How does a small protein get a grip on a row of β-strands? Our target, a pathogenicity island protein, presents a surface where hydroxyls, amides and charges lie among aliphatic side chains and tyrosine rings. A binder has to cover the greasy parts while compensating the polar groups for the water they lose.

Here is the target: MLKEKRVTTEQMLRIQRELDRCRVYSDIECQLSGINYKNGTSGIVFTHVDIRYPYNNKSIYIYDWESPEHVEREVQKIKDVIAGEALIK

And here is the starting nanobody: EVQLVESGGGVVQPGGSLRLSCAASGSTDYIHFMYWYRQAAGIERELIATILLNDVTYYVDSVKGRFTISRDNSENTMYLQMNSLRAEDTGLYYCAALSPKYGDEKIYWGQGTLVTVSS

Predicted complex (target, then binder):
């Protein structure tokens, strides 16, 4: 409710576009989704579908109220998973 | 905090159908992934169906083609349509929801609803 944006709408759009470009050229089973919340904030959810996870899936979340430094780290984690180089820990 | 309540269980003959419901309440804004599990007597609880964002679904082989998971986001309710039921489908059916956290995820469980398939 009282969360304030720390990542601009334009930055969130840029992140979405960049990750989608990576996703469409990848062979892994995954989803990338943008979400708007009722309080005016937004997020990006990356889901990796893989039997090695306890629920056959695991996700990385990017929220526009998180620090830009945290967001950059999560974006890199998503890229590593999309490239087939890591699992989500 | 999230509360999940299952309903719709009952007794049905082999070949019959049942529709289970799971109503979610509380802090549900960040709940995007929901699951159905079942537990037969003497067996560990097993995942049988998953619903992800944009209603993408996954099923274990034993229920594929017979069970359908769906949801109505306007009512915060998930469903499991069970067709062509067999005796081995008998058990407690649980819904579950995954809450995101930094570095961890928390799973919430319903109380379960009993499905008995008997001739």

Every structure here is computed, and every effect on binding is judged from those predictions rather than measured. Residues are numbered sequentially along each chain, without an antibody scheme. We compare each mutant with the best design so far, beginning with this nanobody, which has no reliable placement on the target.

## P100M, G103D and E105W

Taken as a set, P100M, G103D and E105W appear to disfavor predicted binding. In the binder's CDR3, they remove a rigid proline, put a charge where glycine was, and trade a carboxylate for an indole. Neither version docks convincingly, so contacts cannot explain the difference. We keep the starting design.

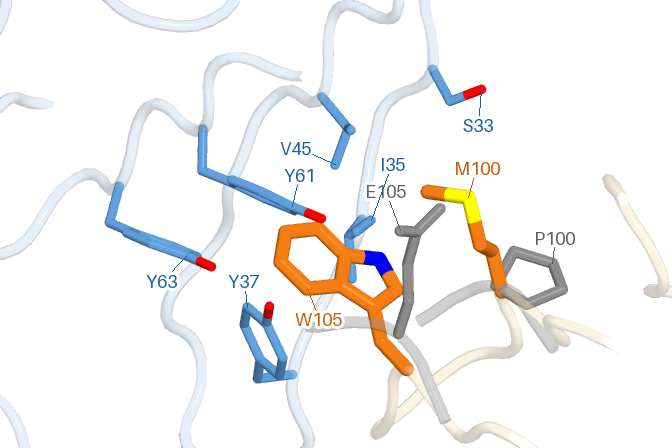
P100M and E105W near target Tyr37, Tyr61 and Tyr63, with the old binder laid onto the new pose; old side chains are gray, new ones orange and target residues blue. Each close-up shows one of several predicted models, with close polar atoms joined by dashes; a bond that most other predictions lack is treated as absent in the text.

## L53P, Y58W and Y102F

The next mutant carries L53P, Y58W and Y102F; predicted target binding is diminished. CDR2 receives a backbone constraint and a larger ring, while CDR3 loses a hydroxyl. There is still no dependable complex to interpret, and the starting design stays.

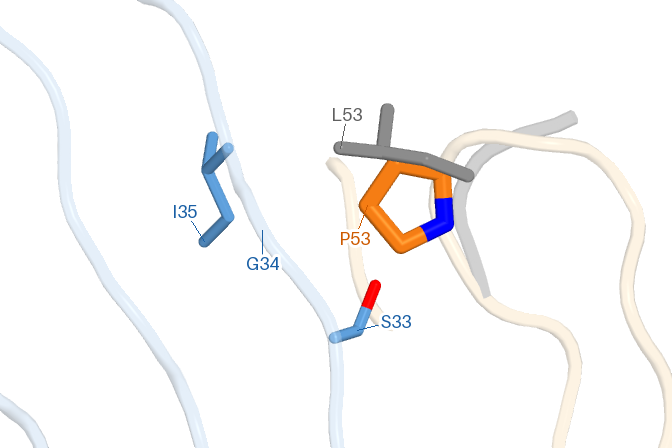
L53P beside target Ser33, Gly34 and Ile35, with the old binder laid onto the new pose.

## F33N, V56T and L98A

With F33N, V56T and L98A, the mutant's predicted binding far outperforms the best design so far. Now we have an interface to read. In CDR1, binder Asn33 hydrogen-bonds to target Thr47 and Ser59. In CDR2, Thr56 hydrogen-bonds to target Gln31, and in CDR3, Ala98 just grazes target Tyr61.

An amide plausibly suits those two strand hydroxyls better than a phenyl ring does, but this mutant alone cannot apportion the credit. We carry all three mutations forward.

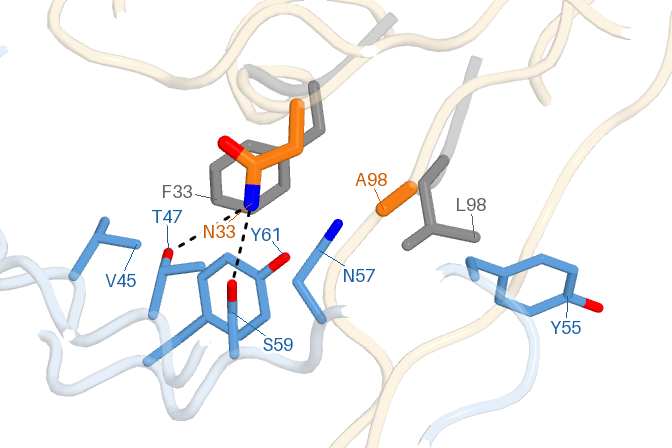
F33N and L98A among target Thr47, Ser59 and Tyr61.

## E105Y

For binding to the target, E105Y is predicted to be very harmful. Glu105 in CDR3 lies against target Lys58, Ser59 and Tyr61, hydrogen-bonding to the Ser59 backbone and to Tyr61. With tyrosine, the binder's placement becomes uncertain. A carboxylate can accept hydrogen bonds on two oxygens, an arrangement that a bulky, neutral phenol probably cannot reproduce.

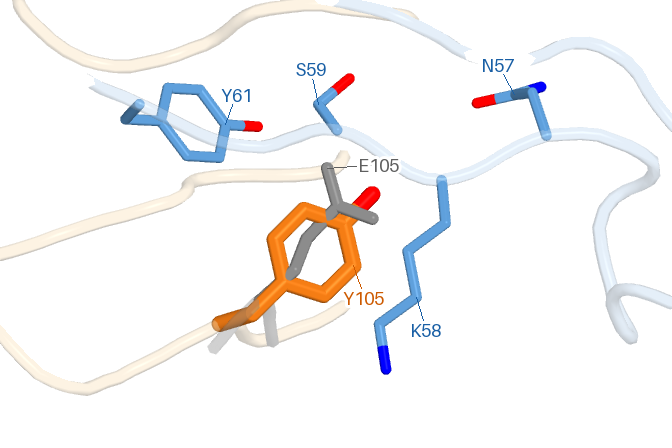
E105Y near target Lys58, Ser59 and Tyr61, with the mutant laid onto the earlier pose.

## N33F, T56V and Y58R

In the mutant combining N33F, T56V and Y58R, modelled recognition of the target is much poorer. The mutations remove the binder groups that hydrogen-bond to target Thr47, Ser59, Gln31 and Glu29, and no trustworthy pose remains. With three changes at once, we cannot tell which matter.

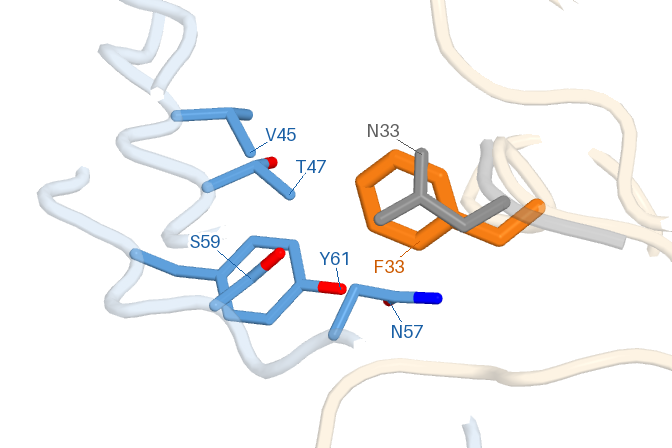
N33F with target Val45, Thr47 and Ser59.

## Y35H, L52G and D104P

The combination of Y35H, L52G and D104P is likely a major setback for predicted binding. Beforehand, Tyr35 in CDR1 rests on target Tyr55 and hydrogen-bonds to target Asn57. Leu52 in CDR2 covers target Gln31 and Thr47, and Asp104 in CDR3 forms a salt bridge with target Lys58. The mutant has no clear docking position, perhaps because it gives up both packing surface and a charge pair.

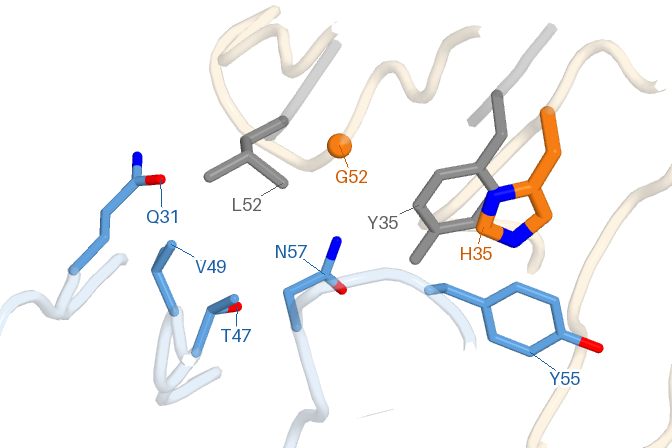
L52G and Y35H near target Gln31, Thr47, Tyr55 and Asn57.

## Y58R

Taken on its own, Y58R appears to disfavor binding in the prediction. Tyr58 in CDR2 lies against target Glu29 and Val49 and hydrogen-bonds to that glutamate. Arginine keeps the Val49 contact and makes a salt bridge with Glu29, which sounds attractive. But binder Asn33 loses its hydrogen bond to target Thr47, and binder Leu52 loses its packing there too. The new charge pair seems not to repay those losses, so we keep tyrosine.

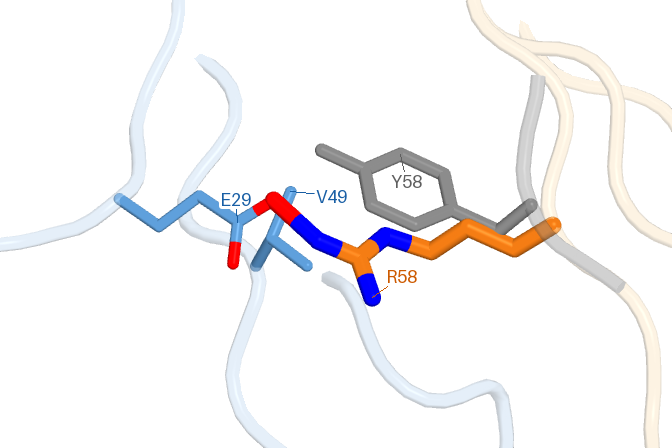
Y58R beside target Glu29 and Val49.

## Y58R, P100V and G103W

This mutant joins Y58R with P100V and G103W; predicted target binding is sharply diminished. In the best design so far, binder Pro100 sits against target Tyr61 and Tyr63, while binder Gly103 brushes the target helix at His70, Glu74 and Lys77. The mutant cannot be placed reliably. Since Y58R alone is less damaging, the CDR3 pair probably adds to the harm, through crowding or an altered loop shape.

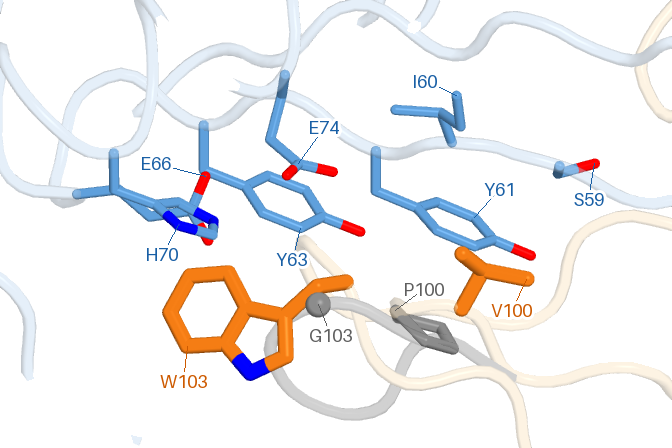
G103W and P100V near target Tyr61, Tyr63, His70 and Glu74, with the mutant laid onto the earlier pose.

## N33F

The N33F mutant's computed binding falls far short of the best design so far. Here we isolate binder position 33. Phenylalanine cannot make asparagine's hydrogen bonds to target Thr47 and Ser59, and this single swap is enough to lose the well-defined complex. We can infer that a small polar side chain here is an important part of the earlier gain.

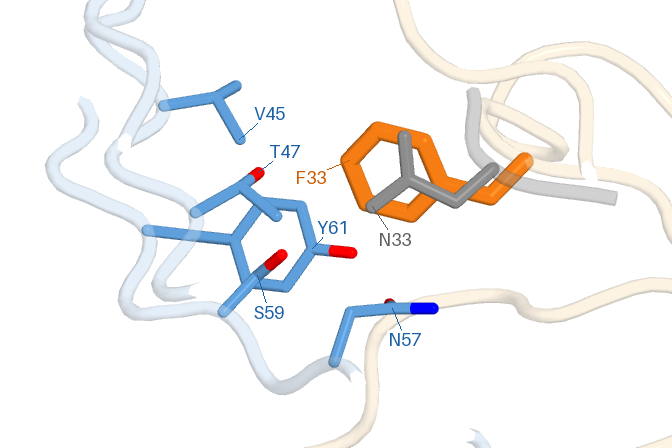
N33F among target Thr47, Asn57 and Ser59.

## Y58F

For binding to the target, Y58F is expected to be harmful. The binder's ring still meets target Val49, but without the hydroxyl it loses both the hydrogen bond and the packing with target Glu29. Recall that arginine also falls short here. Tyrosine seems to offer the better combination, a flat ring with a polar tip.

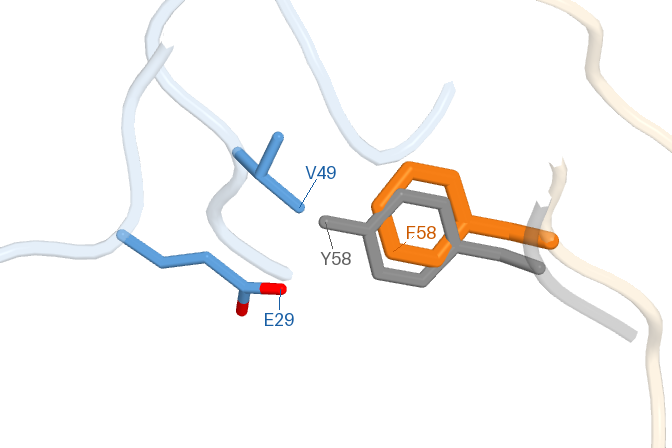
Y58F beside target Glu29 and Val49.

## D29T, L52K and N54M

In the mutant with D29T, L52K and N54M, predicted recognition of the target is far poorer. Binder Asp29 and Asn54 only skim target Tyr37 and Gln31, respectively, whereas binder Leu52 packs against target Gln31 and Thr47. After the changes, no convincing pose emerges. Burying a lysine's charge could be costly, though the other mutations may contribute.

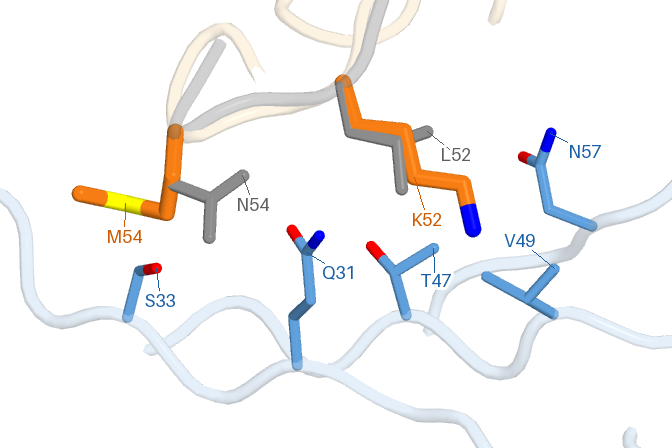
N54M and L52K near target Gln31, Ser33 and Thr47, with the mutant laid onto the earlier pose.

## P100A

P100A is likely a large setback for modelled binding. Proline packs against both target Tyr61 and Tyr63; alanine keeps the first contact and replaces the second with a backbone hydrogen bond. Binder His32 and Asn54 gain some packing elsewhere, but target Lys58 loses its salt bridge with binder Asp104 and its contact with binder Glu105. This suggests that proline also shapes CDR3, holding those acidic residues in position.

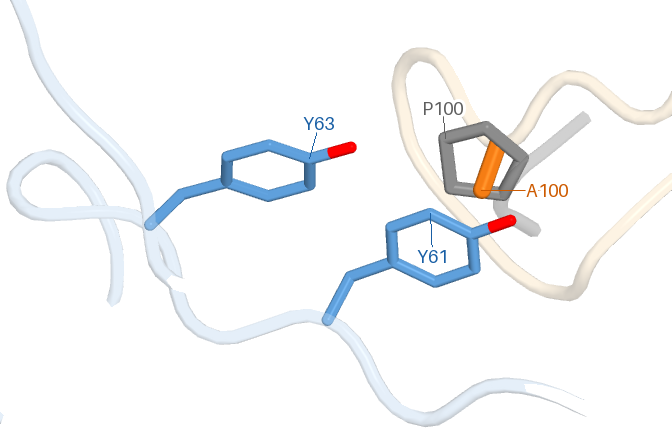
P100A against target Tyr61 and Tyr63.

## T56I, Y102F and E105D

Taken together, T56I, Y102F and E105D appear to disfavor predicted binding strongly. They alter binder Thr56, which bonds to target Gln31, binder Tyr102, which leans on target His70, and the well-connected binder Glu105. The resulting complex is too uncertain to read. Aspartate keeps the charge but may be too short to reach target Ser59 and Tyr61, although this mutant does not isolate that effect.

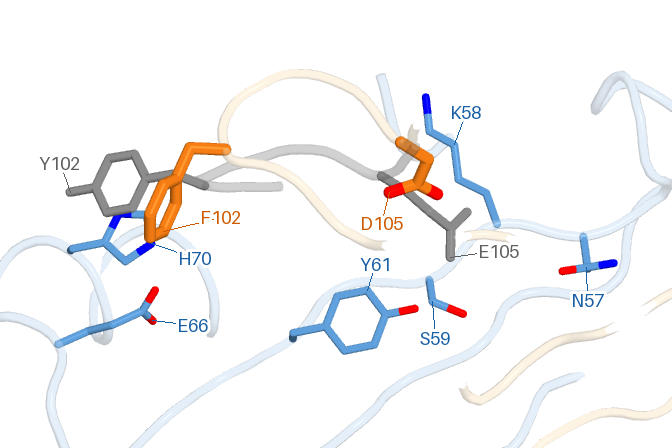
E105D and Y102F with target Lys58, Ser59, Tyr61 and His70.

## T56V

Now take mutant T56V; predicted target binding is enhanced. Valine has nearly threonine's shape, with a methyl replacing the hydroxyl. At this CDR2 position, the hydrogen bond to target Gln31 gives way to a glancing contact, and binder Leu53 stops packing against target Ser33.

Those contacts do not explain the gain. Possibly the hydrogen bond is worth little once competition with water is counted. We carry Val56 forward, which restores the starting residue.

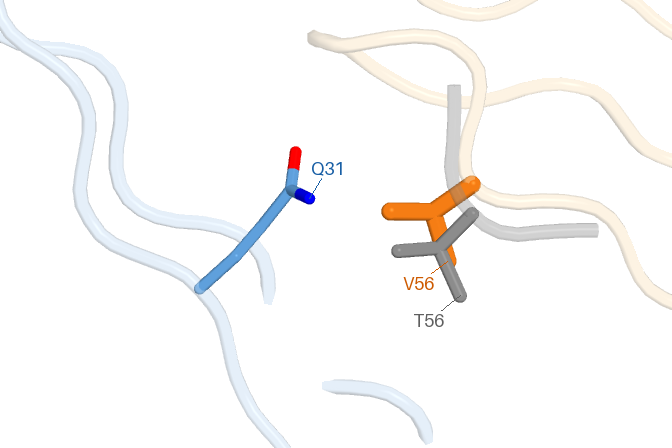
T56V beside target Gln31.

## L52F

In predicted binding, the L52F mutant greatly underperforms the best design so far. Binder Leu52 now rests on target Thr47, and phenylalanine reaches target Gln31 as well. Elsewhere, binder His32 picks up target Val45, and the binder's own Tyr37 engages target Tyr55.

However, binder Tyr35 and Leu47 both lose their packing on that Tyr55, and binder Leu53 loses its backbone hydrogen bond to target Gln31. The larger ring apparently shifts the interface at a net cost. We keep leucine.

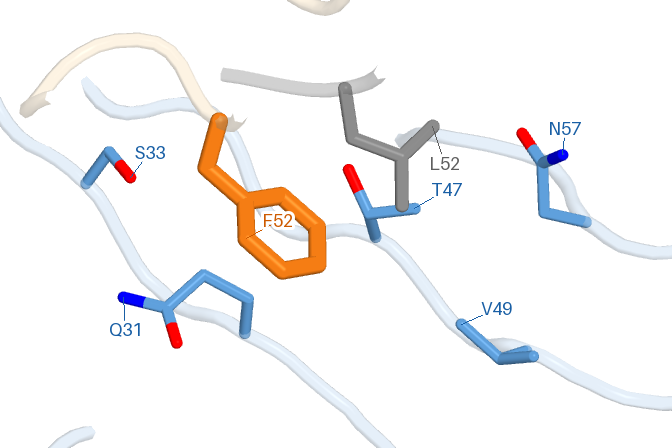
L52F among target Gln31, Thr47 and Val49.

## Y30M, H32W and Y35W

For binding to the target, Y30M, H32W and Y35W together are predicted to be very harmful. All lie in CDR1. Binder Tyr30 packs against target Tyr37 and Tyr63, binder His32 touches target Ile35 and hydrogen-bonds to target Tyr37, and binder Tyr35 engages target Tyr55 and Asn57. The mutant finds no dependable pose; perhaps two indoles are more than this surface can accommodate.

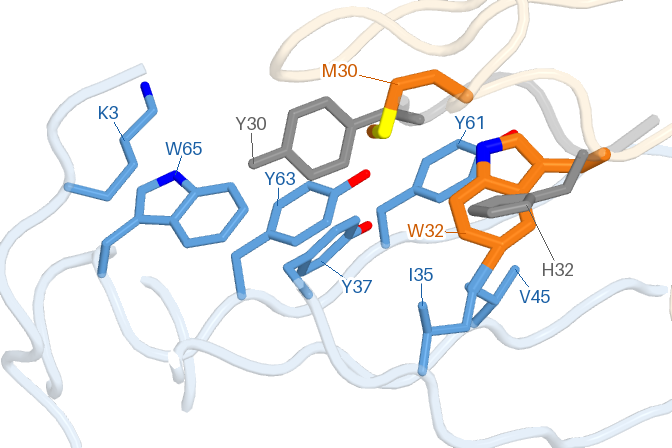
H32W and Y30M near target Ile35, Tyr37 and Tyr63.

## Y30Q, H32L and Y35L

In the mutant with Y30Q, H32L and Y35L, computed recognition of the target is much poorer. The same CDR1 positions now lose their rings altogether, along with the groups that hydrogen-bond to target Tyr37 and Asn57. Again the placement is unresolved. The original trio seems to match in both shape and polarity, though we cannot rank its members.

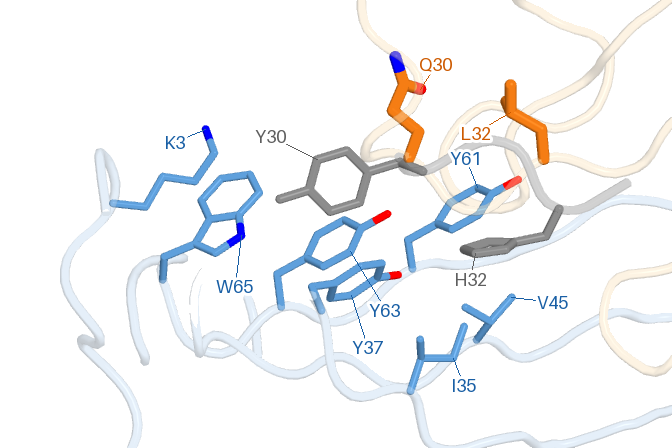
H32L and Y30Q near target Ile35, Tyr37 and Tyr63, with the mutant laid onto the earlier pose.

## What this target wants

The top-ranked design is the T56V mutant, which differs from the start only by F33N and L98A. Its interface is confidently modelled, and its predicted binding is far better than the start's.

Here is its sequence: EVQLVESGGGVVQPGGSLRLSCAASGSTDYIHNMYWYRQAAGIERELIATILLNDVTYYVDSVKGRFTISRDNSENTMYLQMNSLRAEDTGLYYCAAASPKYGDEKIYWGQGTLVTVSS

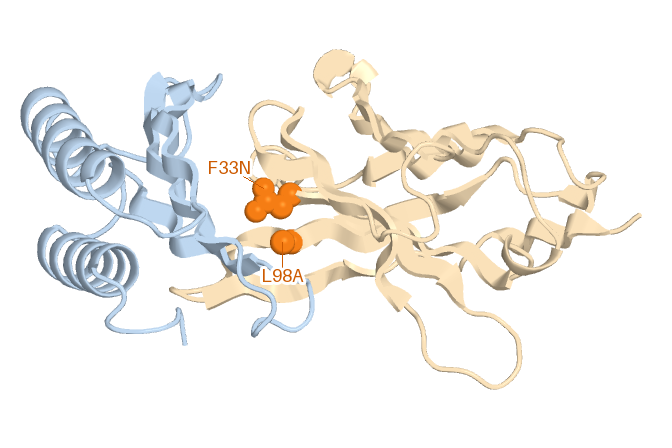
The whole final complex, with the target pale blue, the binder pale orange and the side chains changed by F33N and L98A as orange spheres.

The predictions favor closely fitting side chains that answer the strands' polar groups. Single mutations give the clearest evidence. They support asparagine at binder position 33, which in the final complex hydrogen-bonds to target Ser59, and glutamate at 105, which bonds to target Tyr55, Tyr61 and the Ser59 backbone. They also support proline at 100 against target Tyr61 and Tyr63, leucine at 52 over target Thr47, tyrosine at 58 beside target Glu29, and valine over threonine at 56.

Other preferences rest on contacts and grouped mutations: the binder's rings at Tyr30, His32 and Tyr35, and its Asp104 paired with target Lys58. Binder Leu47 and Ile107 help cover target Tyr55, while binder Leu53 covers target Ile35 and Val45. Binder Ala98 accompanies the gain but is never tested alone.

The predictions argue against phenylalanine at binder positions 33 and 52, against trading the carboxylate at 105 for a ring, and against loosening the proline in CDR3. They also favor judging the whole interface, because a new contact at one position can come with costlier losses at others.